The target, a bacterial chorismate mutase: MLNLDDVRKSIDEIDSNLIQLLAKRYSICREVAHYKKTNGIPMMQPNRVEEVKGRCARMAEEQSLSGDFARQLYTLIINEACRIEDVIIDGE

The starting binder, a 125-residue nanobody: QVQLVETGGGLVQTGGSLRLSCKASGRTFENLRMGWFRQAPGKERDFVAKILGIGGYTTYADSVKGRFTISRDNASNMVYLLMNNLKPEDTAVYYCAAAESNVGFIRPDEDKLYWGQGTQVTVSS

Structure prediction before any mutation:
Amino acid sequence: MLNLDDVRKSIDEIDSNLIQLLAKRYSICREVAHYKKTNGIPMMQPNRVEEVKGRCARMAEEQSLSGDFARQLYTLIINEACRIEDVIIDGE
Amino acid sequence: QVQLVETGGGLVQTGGSLRLSCKASGRTFENLRMGWFRQAPGKERDFVAKILGIGGYTTYADSVKGRFTISRDNASNMVYLLMNNLKPEDTAVYYCAAAESNVGFIRPDEDKLYWGQGTQVTVSS
């Protein structure tokens, strides 16, 4: 039996987990950016960016989600990751 | 290698506007930090603005925030600097610059950047 209050609580928990996973992803990006800065390694490249978006779109389609939506989602995620890398490499 | 050509400089009255353009030649335009520096007579080159290739995040020198806007068009390999509310202290040679993604831009080792030839901007009283 579907209870809307129980459904809303479940969605709220999922949203909390999504934010925590994004935070973990960006924490790894910061660690990698420091490593790249120290070793003179370039930021993530456009062709690698397209590989990640493509893979995530295919994974989304396998889960019956829109591949186009997944590409847009990962555009936002990767743009923020690149901003984080730039701040570390070009900052103090 | 990357070659950069600036256009759009000139003489303008205080309070006026100019738009500088920079055409980049190269196949890796999206990999580059792009931006602008300026050099007033008798002074060092100073950072003005920077824009990332991926995501388009912008950074400005404090002296130009709110007056200048940097943008880029990756399809045409162009970077622009829209300069509004110009002041006499903005008078300088403006240089388009590019850096590989592992090279600092704001306080650069200048030998590691690609540079244009410069375009003169003169703001009269």
């Amino acid at each position: 039996m579907l209870n809307l209050d129980d459904v809303r609580k479940s969605i709220d928990e999922i949203d909390s987990n999504l934010i925590q996973l994004l935070a973990k992803r960006y924490s790894i990006c910061r660690e990698v950016a420091h490593y790249k800065k120290t070793n003179g390694i370039p930021m993530m490249q456009p062709n690698r960016v397209e590989e990640v978006k493509g893979r995530c779109a295919r994974m989304a389609e396998e889960q019956s989600l829109s591949g186009d939506f997944a590409r847009q989602l990962y555009t936002l995620i990767i743009n923020e990751a690149c901003r984080i890398e730039d701040v570390i490499i070009d900052g103090e | 290698q990357v070659q950069l050509v600036e256009t759009g400089g000139g003489l303008v009255q205080t309070g006026g506007s100019l738009r500088l353009s920079c055409k980049a030649s190269g196949r890796t335009f999206e990999n580059l930090r792009m931006g602008w520096f300026r050099q007033a007579p008798g002074k060092e080159r100073d950072f003005v603005a920077k824009i990332l290739g991926i995501g388009g995040y912008t950074t400005y020198a404090d002296s130009v925030k709110g007056r200048f806007t940097i943008s880029r068009d990756n399809a045409s390999n162009m970077v622009y600097l829209l300069m509004n509310n110009l002041k006499p202290e903005d008078t300088a040679v403006y240089y388009c610059a590019a850096a590989e993604s592992n090279v600092g831009f704001i306080r650069p080792d200048e030998d590691k950047l690609y540079w244009g030839q410069g375009t003169q901007v003169t703001v009269s009283s």

The site combines a target loop, Gly40 to Gln45, with helical surface that includes nonpolar Pro46, Val49 and Cys82 and acidic Asp86 and Asp90. The nanobody's CDR3 reaches both the loop and Asp90, its CDR2 lies against the helices, and its Arg33 and Lys50 form salt bridges with the acidic patch. Numbering is sequential along each chain, not by an antibody scheme. Every structure here, and every gain, loss or tie, is computed rather than measured.

What happens when the binder's Tyr57, in CDR2, changes to Asn?

Result: Predicted affinity is about the same. Either side chain rests against the target's Arg83, suggesting that this contact does not require an aromatic ring. Tyr57 stays.

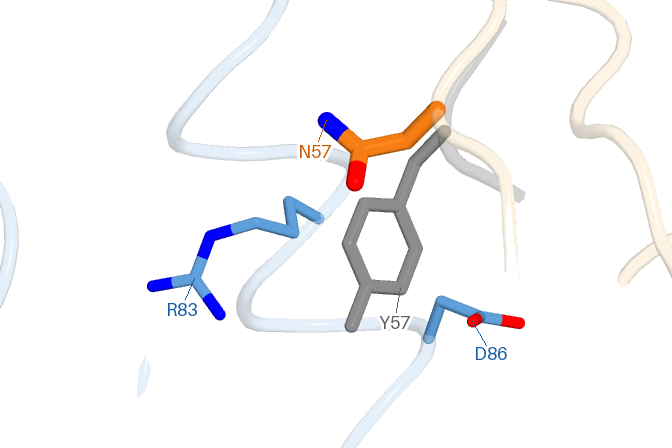
Tyr57 to Asn beside Arg83 and Asp86, with the old side chain gray, the new one orange and target residues blue. In every panel, a dashed line is a polar contact in that particular model; the discussion ignores those that don't recur across predictions.

How does changing Leu52 to Ile, also in CDR2, play out?

Result: It is expected to enhance affinity. Leucine touches the target's Asp86, while isoleucine reaches Cys82 as well. Branching closer to the backbone may fit this helix better. This candidate becomes the working design.

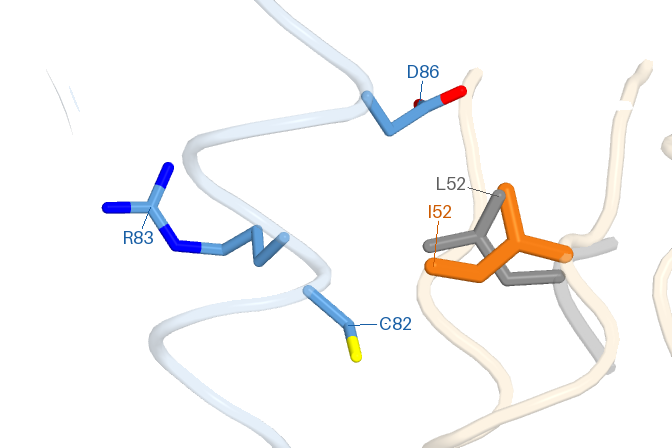
Leu52 to Ile, with target Cys82, Arg83 and Asp86.

What about taking the new Ile52 to His?

Result: This is expected to hurt. Histidine has no reliable modelled placement, but its polar ring plausibly suits the spot by target Cys82 less well than an aliphatic side chain does. Ile52 remains.

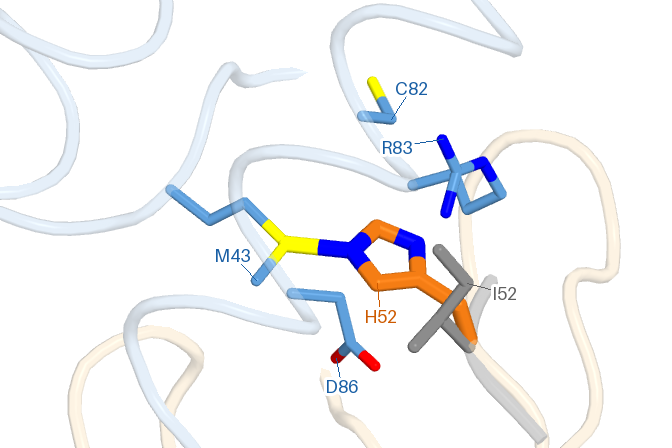
Ile52 to His, with target Met43, Cys82, Arg83 and Asp86.

What comes of combining Asn31 to Thr and Arg33 to Lys in CDR1 with Thr59 to Asn in CDR2?

Result: Predicted affinity holds level, and the changes are dropped. Thr31 still touches target Pro46 but lacks the hydrogen bond to Gln45. Lys33 pairs with both Asp86 and Asp90, giving up arginine's contact with Ile89. Position 59 has no steady partner either way, and binder Asn102 stops nestling against Gly40. Gains and losses may cancel.

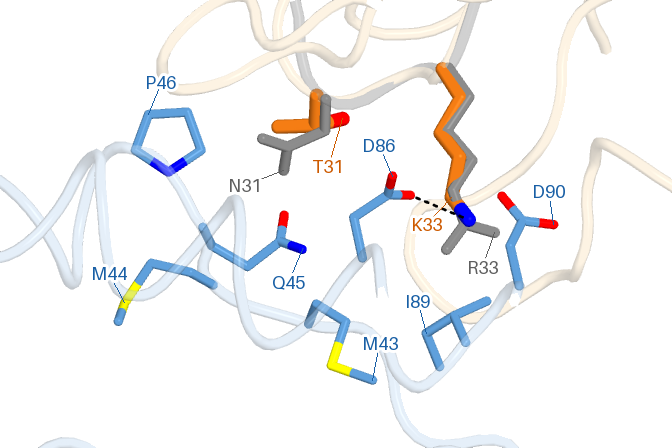
Arg33 to Lys and Asn31 to Thr, with target Gln45, Pro46, Asp86, Ile89 and Asp90.

In CDR3, what does Phe105 to Met do?

Result: Predicted affinity is far lower. Phe105 hydrogen-bonds to target Asp90 through its backbone, which methionine could also do, and the candidate's pose is uncertain. The contacts do not explain the drop.

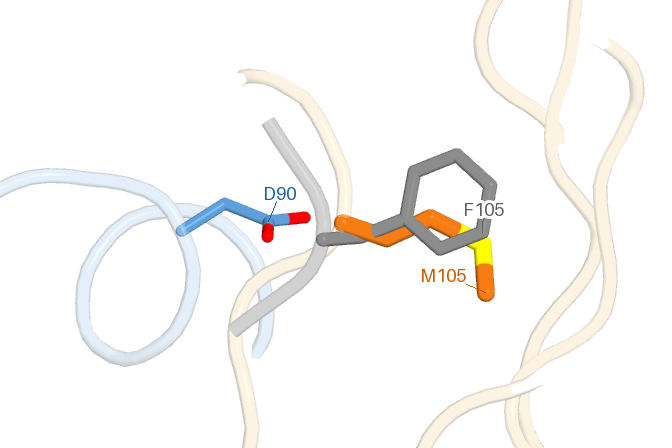
Phe105 to Met, with target Asp90.

How do Asn31 to Leu, Arg33 to Tyr and Asn102 to Leu fare together?

Result: They are expected to hurt badly. No dependable pose emerges, but the old side chains supply hydrogen bonds to target Gln45 and the Gly40 backbone, plus a salt bridge to Asp86. Removing that polar chemistry is a likely cause, though no single change can be blamed.

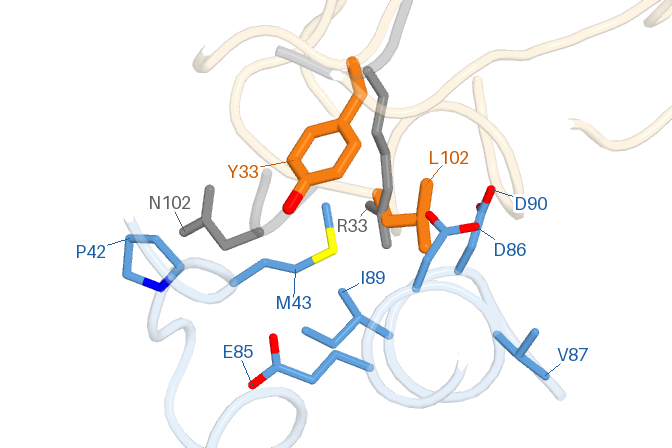
Asn102 to Leu and Arg33 to Tyr, laid onto the earlier design's pose, with target Pro42, Met43, Asp86 and Asp90.

What if Glu30 goes to Gly, Asn31 to Tyr and Tyr57 to Leu?

Result: The set is expected to reduce affinity sharply. In the working design, Glu30 grazes target Pro46, Asn31 bonds to Gln45, and Tyr57 lies against Arg83 and Val87. The new contacts are unclear, so a looser CDR1 or crowding at position 31 is only a guess.

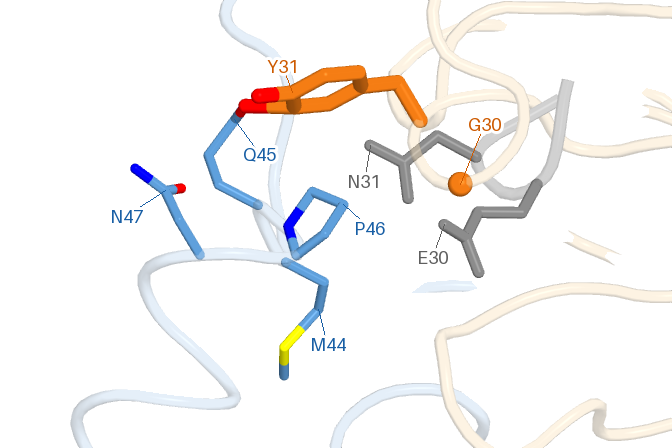
Asn31 to Tyr and Glu30 to Gly, with target Met44, Gln45, Pro46 and Asn47.

What follows from Ile54 to Asp, Ser101 to Phe and Arg107 to Leu?

Result: Predicted affinity is much lower. Ile54 normally sits among target Gln45, Pro46, Val49 and Cys82, a largely nonpolar patch where a charge would probably be costly. Phenylalanine cannot reproduce Ser101's hydrogen bond to the Met43 backbone. Arg107, initially paired with target Glu92, has no steady partner by now. The candidate cannot be placed reliably, and the effects cannot be separated.

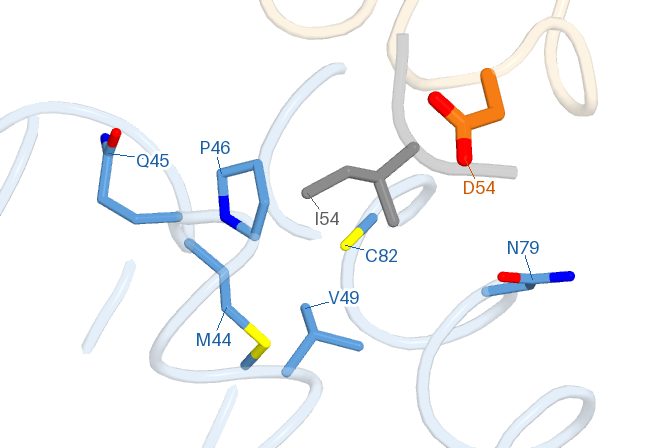
Ile54 to Asp, laid onto the earlier design's pose, with target Gln45, Pro46, Val49 and Cys82.

How does the binder respond to Phe105 to Arg?

Result: This is expected to hurt greatly. A positive charge near target Asp90 might seem attractive, but the existing bond comes from the backbone, and no trustworthy pose shows arginine adding a salt bridge. The cause remains unclear.

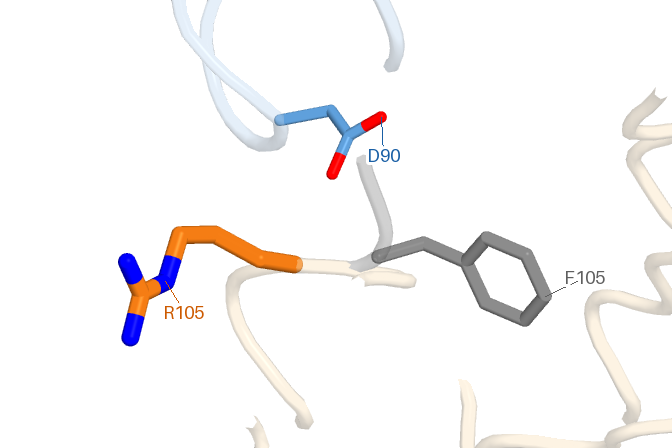
Phe105 to Arg, with target Asp90.

What about changing its CDR3 neighbours, Gly104 to Pro, Ile106 to Leu and Arg107 to Lys?

Result: Together they are expected to help, and all enter the working design. Pro104 brushes target Ile89 as well as Asp90, Leu106 preserves the backbone bond and packing with Asp90, and Lys107 has no steady partner. Elsewhere, binder Arg33 gains a salt bridge to Asp90 and Ile54 reaches Met44, while Asn102 loses its packing against Gly40. Proline may stiffen CDR3 in a useful shape.

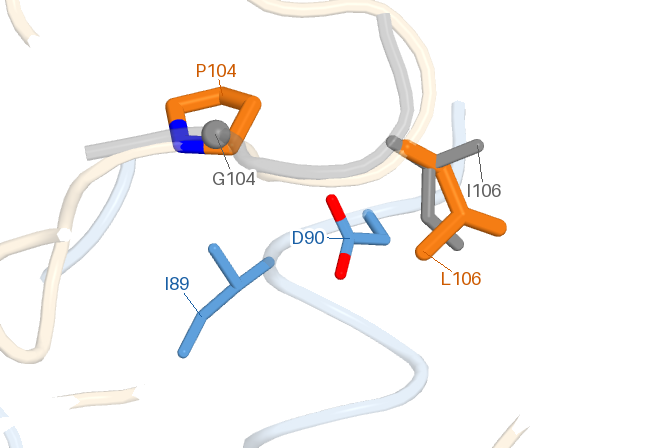
Ile106 to Leu and Gly104 to Pro, with target Ile89 and Asp90.

What does Phe105 to Met do in this altered loop?

Result: Predicted affinity is essentially unchanged, so Phe105 stays. Methionine keeps the backbone bond to target Asp90. The contrast with its earlier showing suggests that tolerance here depends on the surrounding loop.

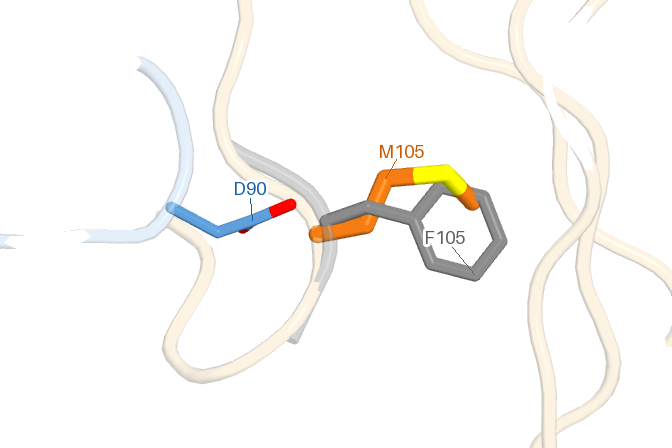
Phe105 to Met, beside target Asp90.

What happens on returning Pro104 to Gly?

Result: The reversal is expected to reduce affinity. Both residues only skim target Ile89 and Asp90, but with glycine, binder Asn102 loses contact with Pro42. This isolates a contribution from proline, probably through loop shape, and it is retained.

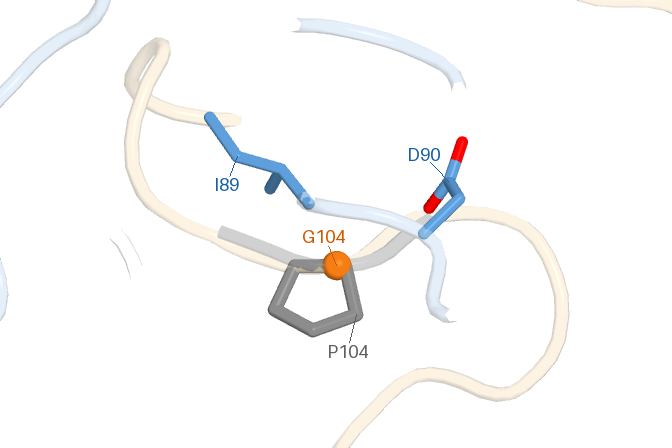
Pro104 to Gly, with target Ile89 and Asp90.

How does a candidate with Asn31 to Ser, Phe105 to Met and Glu110 to Tyr compare?

Result: Its predicted affinity is higher, and it becomes the working design. Ser31 gives up the hydrogen bond to target Gln45 and only grazes that residue and Pro46. Met105 keeps the backbone bond to Asp90, and position 110 in CDR3 makes no lasting contact before or after. These contacts do not account for the gain.

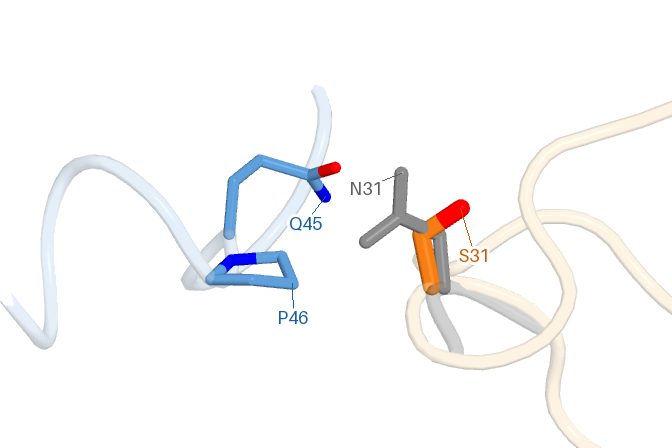
Asn31 to Ser, with target Gln45 and Pro46.

What is the effect of Ile54 to Arg, Gly55 to Leu and Leu106 to Ile?

Result: They are expected to reduce affinity greatly. Ile54 fills the patch around target Pro46, Val49 and Cys82, and Gly55 sits just within reach of Asn79. The new pose is uncertain, but charge and bulk in CDR2 seem likelier causes than Ile106, which bonds to Asp90 in earlier designs.

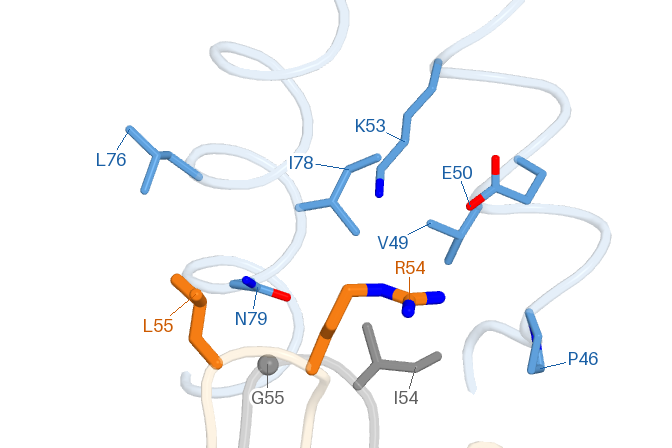
Ile54 to Arg and Gly55 to Leu, with target Pro46, Val49, Ile78 and Asn79.

At the target's loop, what does changing binder Asn102 to His do?

Result: It is expected to make little difference, and Asn102 stays. Asparagine bonds to the target's Gly40 backbone and touches Ile41 and Pro42. Histidine instead leans on Gly40 and Ile41, which may offset the lost bond.

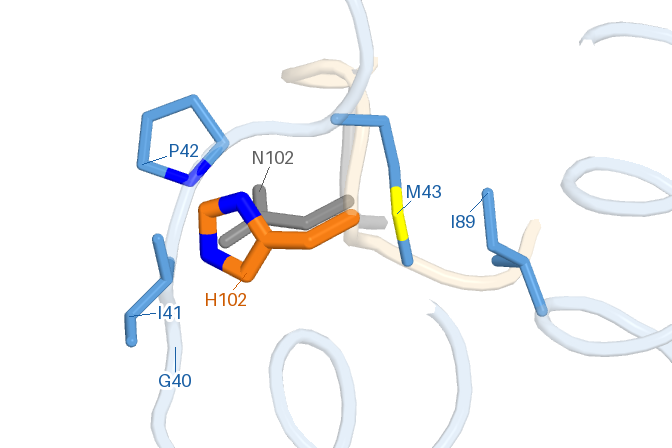
Asn102 to His, with target Gly40, Ile41 and Pro42.

And Leu106 to His?

Result: Predicted affinity is lower, so Leu106 remains. Both residues lie against target Asp90 and bond to it through the backbone, leaving the loss unexplained by contacts. An aliphatic side chain may support the loop better.

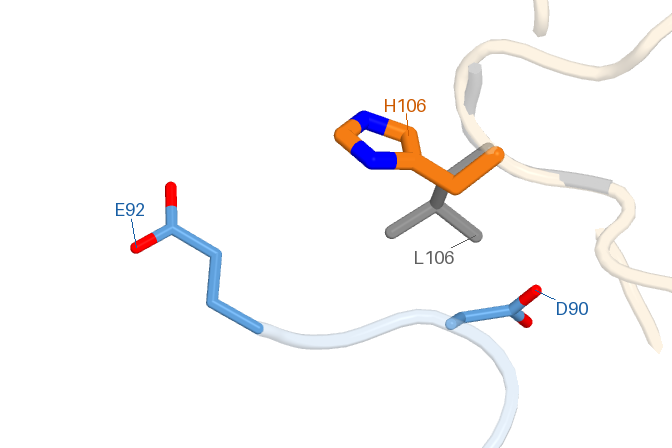
Leu106 to His, with target Asp90 and Glu92.

What do Gly55 to Gln, Thr59 to His and Ser101 to Gln do together?

Result: They are expected to hurt severely. Gly55 and Thr59 lightly touch target Asn79 and Asp86, respectively, while Ser101 bonds to Gln45 and the Met43 backbone. Each replacement is larger, so crowding is plausible, though there is no reliable pose to confirm it.

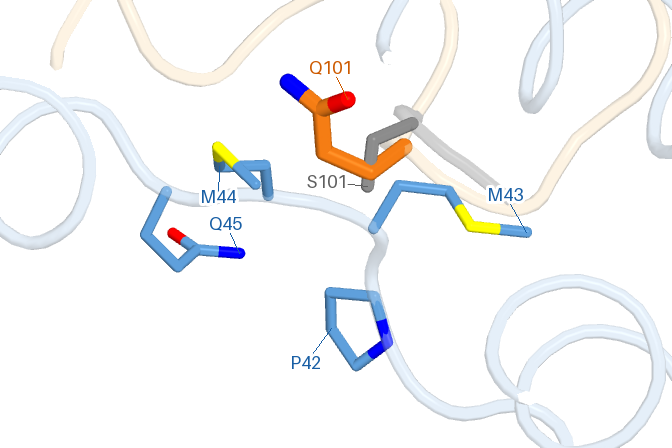
Ser101 to Gln, with target Pro42, Met43, Met44 and Gln45.

The best design overall: QVQLVETGGGLVQTGGSLRLSCKASGRTFESLRMGWFRQAPGKERDFVAKIIGIGGYTTYADSVKGRFTISRDNASNMVYLLMNNLKPEDTAVYYCAAAESNVPMLKPDYDKLYWGQGTQVTVSS

It carries Asn31 to Ser, Leu52 to Ile, Gly104 to Pro, Phe105 to Met, Ile106 to Leu, Arg107 to Lys and Glu110 to Tyr. Its predicted affinity is far higher than the starting binder's, with moderate confidence in the modelled interface.

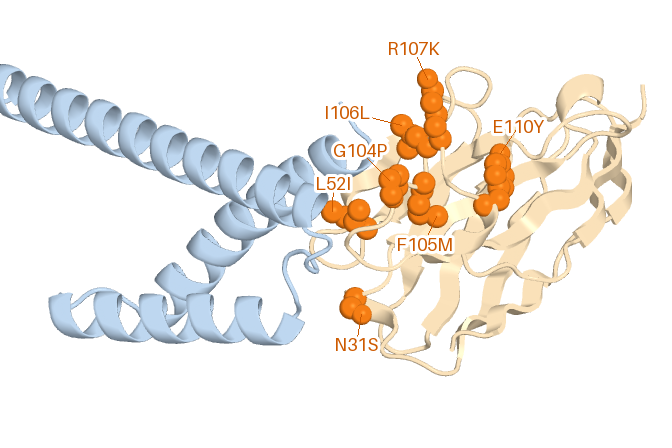
The final complex, with the target pale blue, the binder pale orange and side chains that differ from the start as orange spheres.

For this target, the predictions favor branched nonpolar side chains in CDR2: Ile52 against target Cys82, and Ile54 in the patch around Pro46 and Val49. Positive residues at binder positions 33 and 50 meet the target's Asp86 and Asp90. In CDR3, small, polar Ser101 and either Asn or His at 102 engage the target loop, while the backbone at 105 and 106 bonds to Asp90. Proline is favored at 104, and leucine over histidine at 106.

The predictions also argue against histidine at 52, and against replacing Phe105 without the neighbouring loop changes. More tentatively, since these changes come in groups, they discourage charge at 54, bulk at 31, 55 and 101, and stripping the polar contacts from 33 and 102.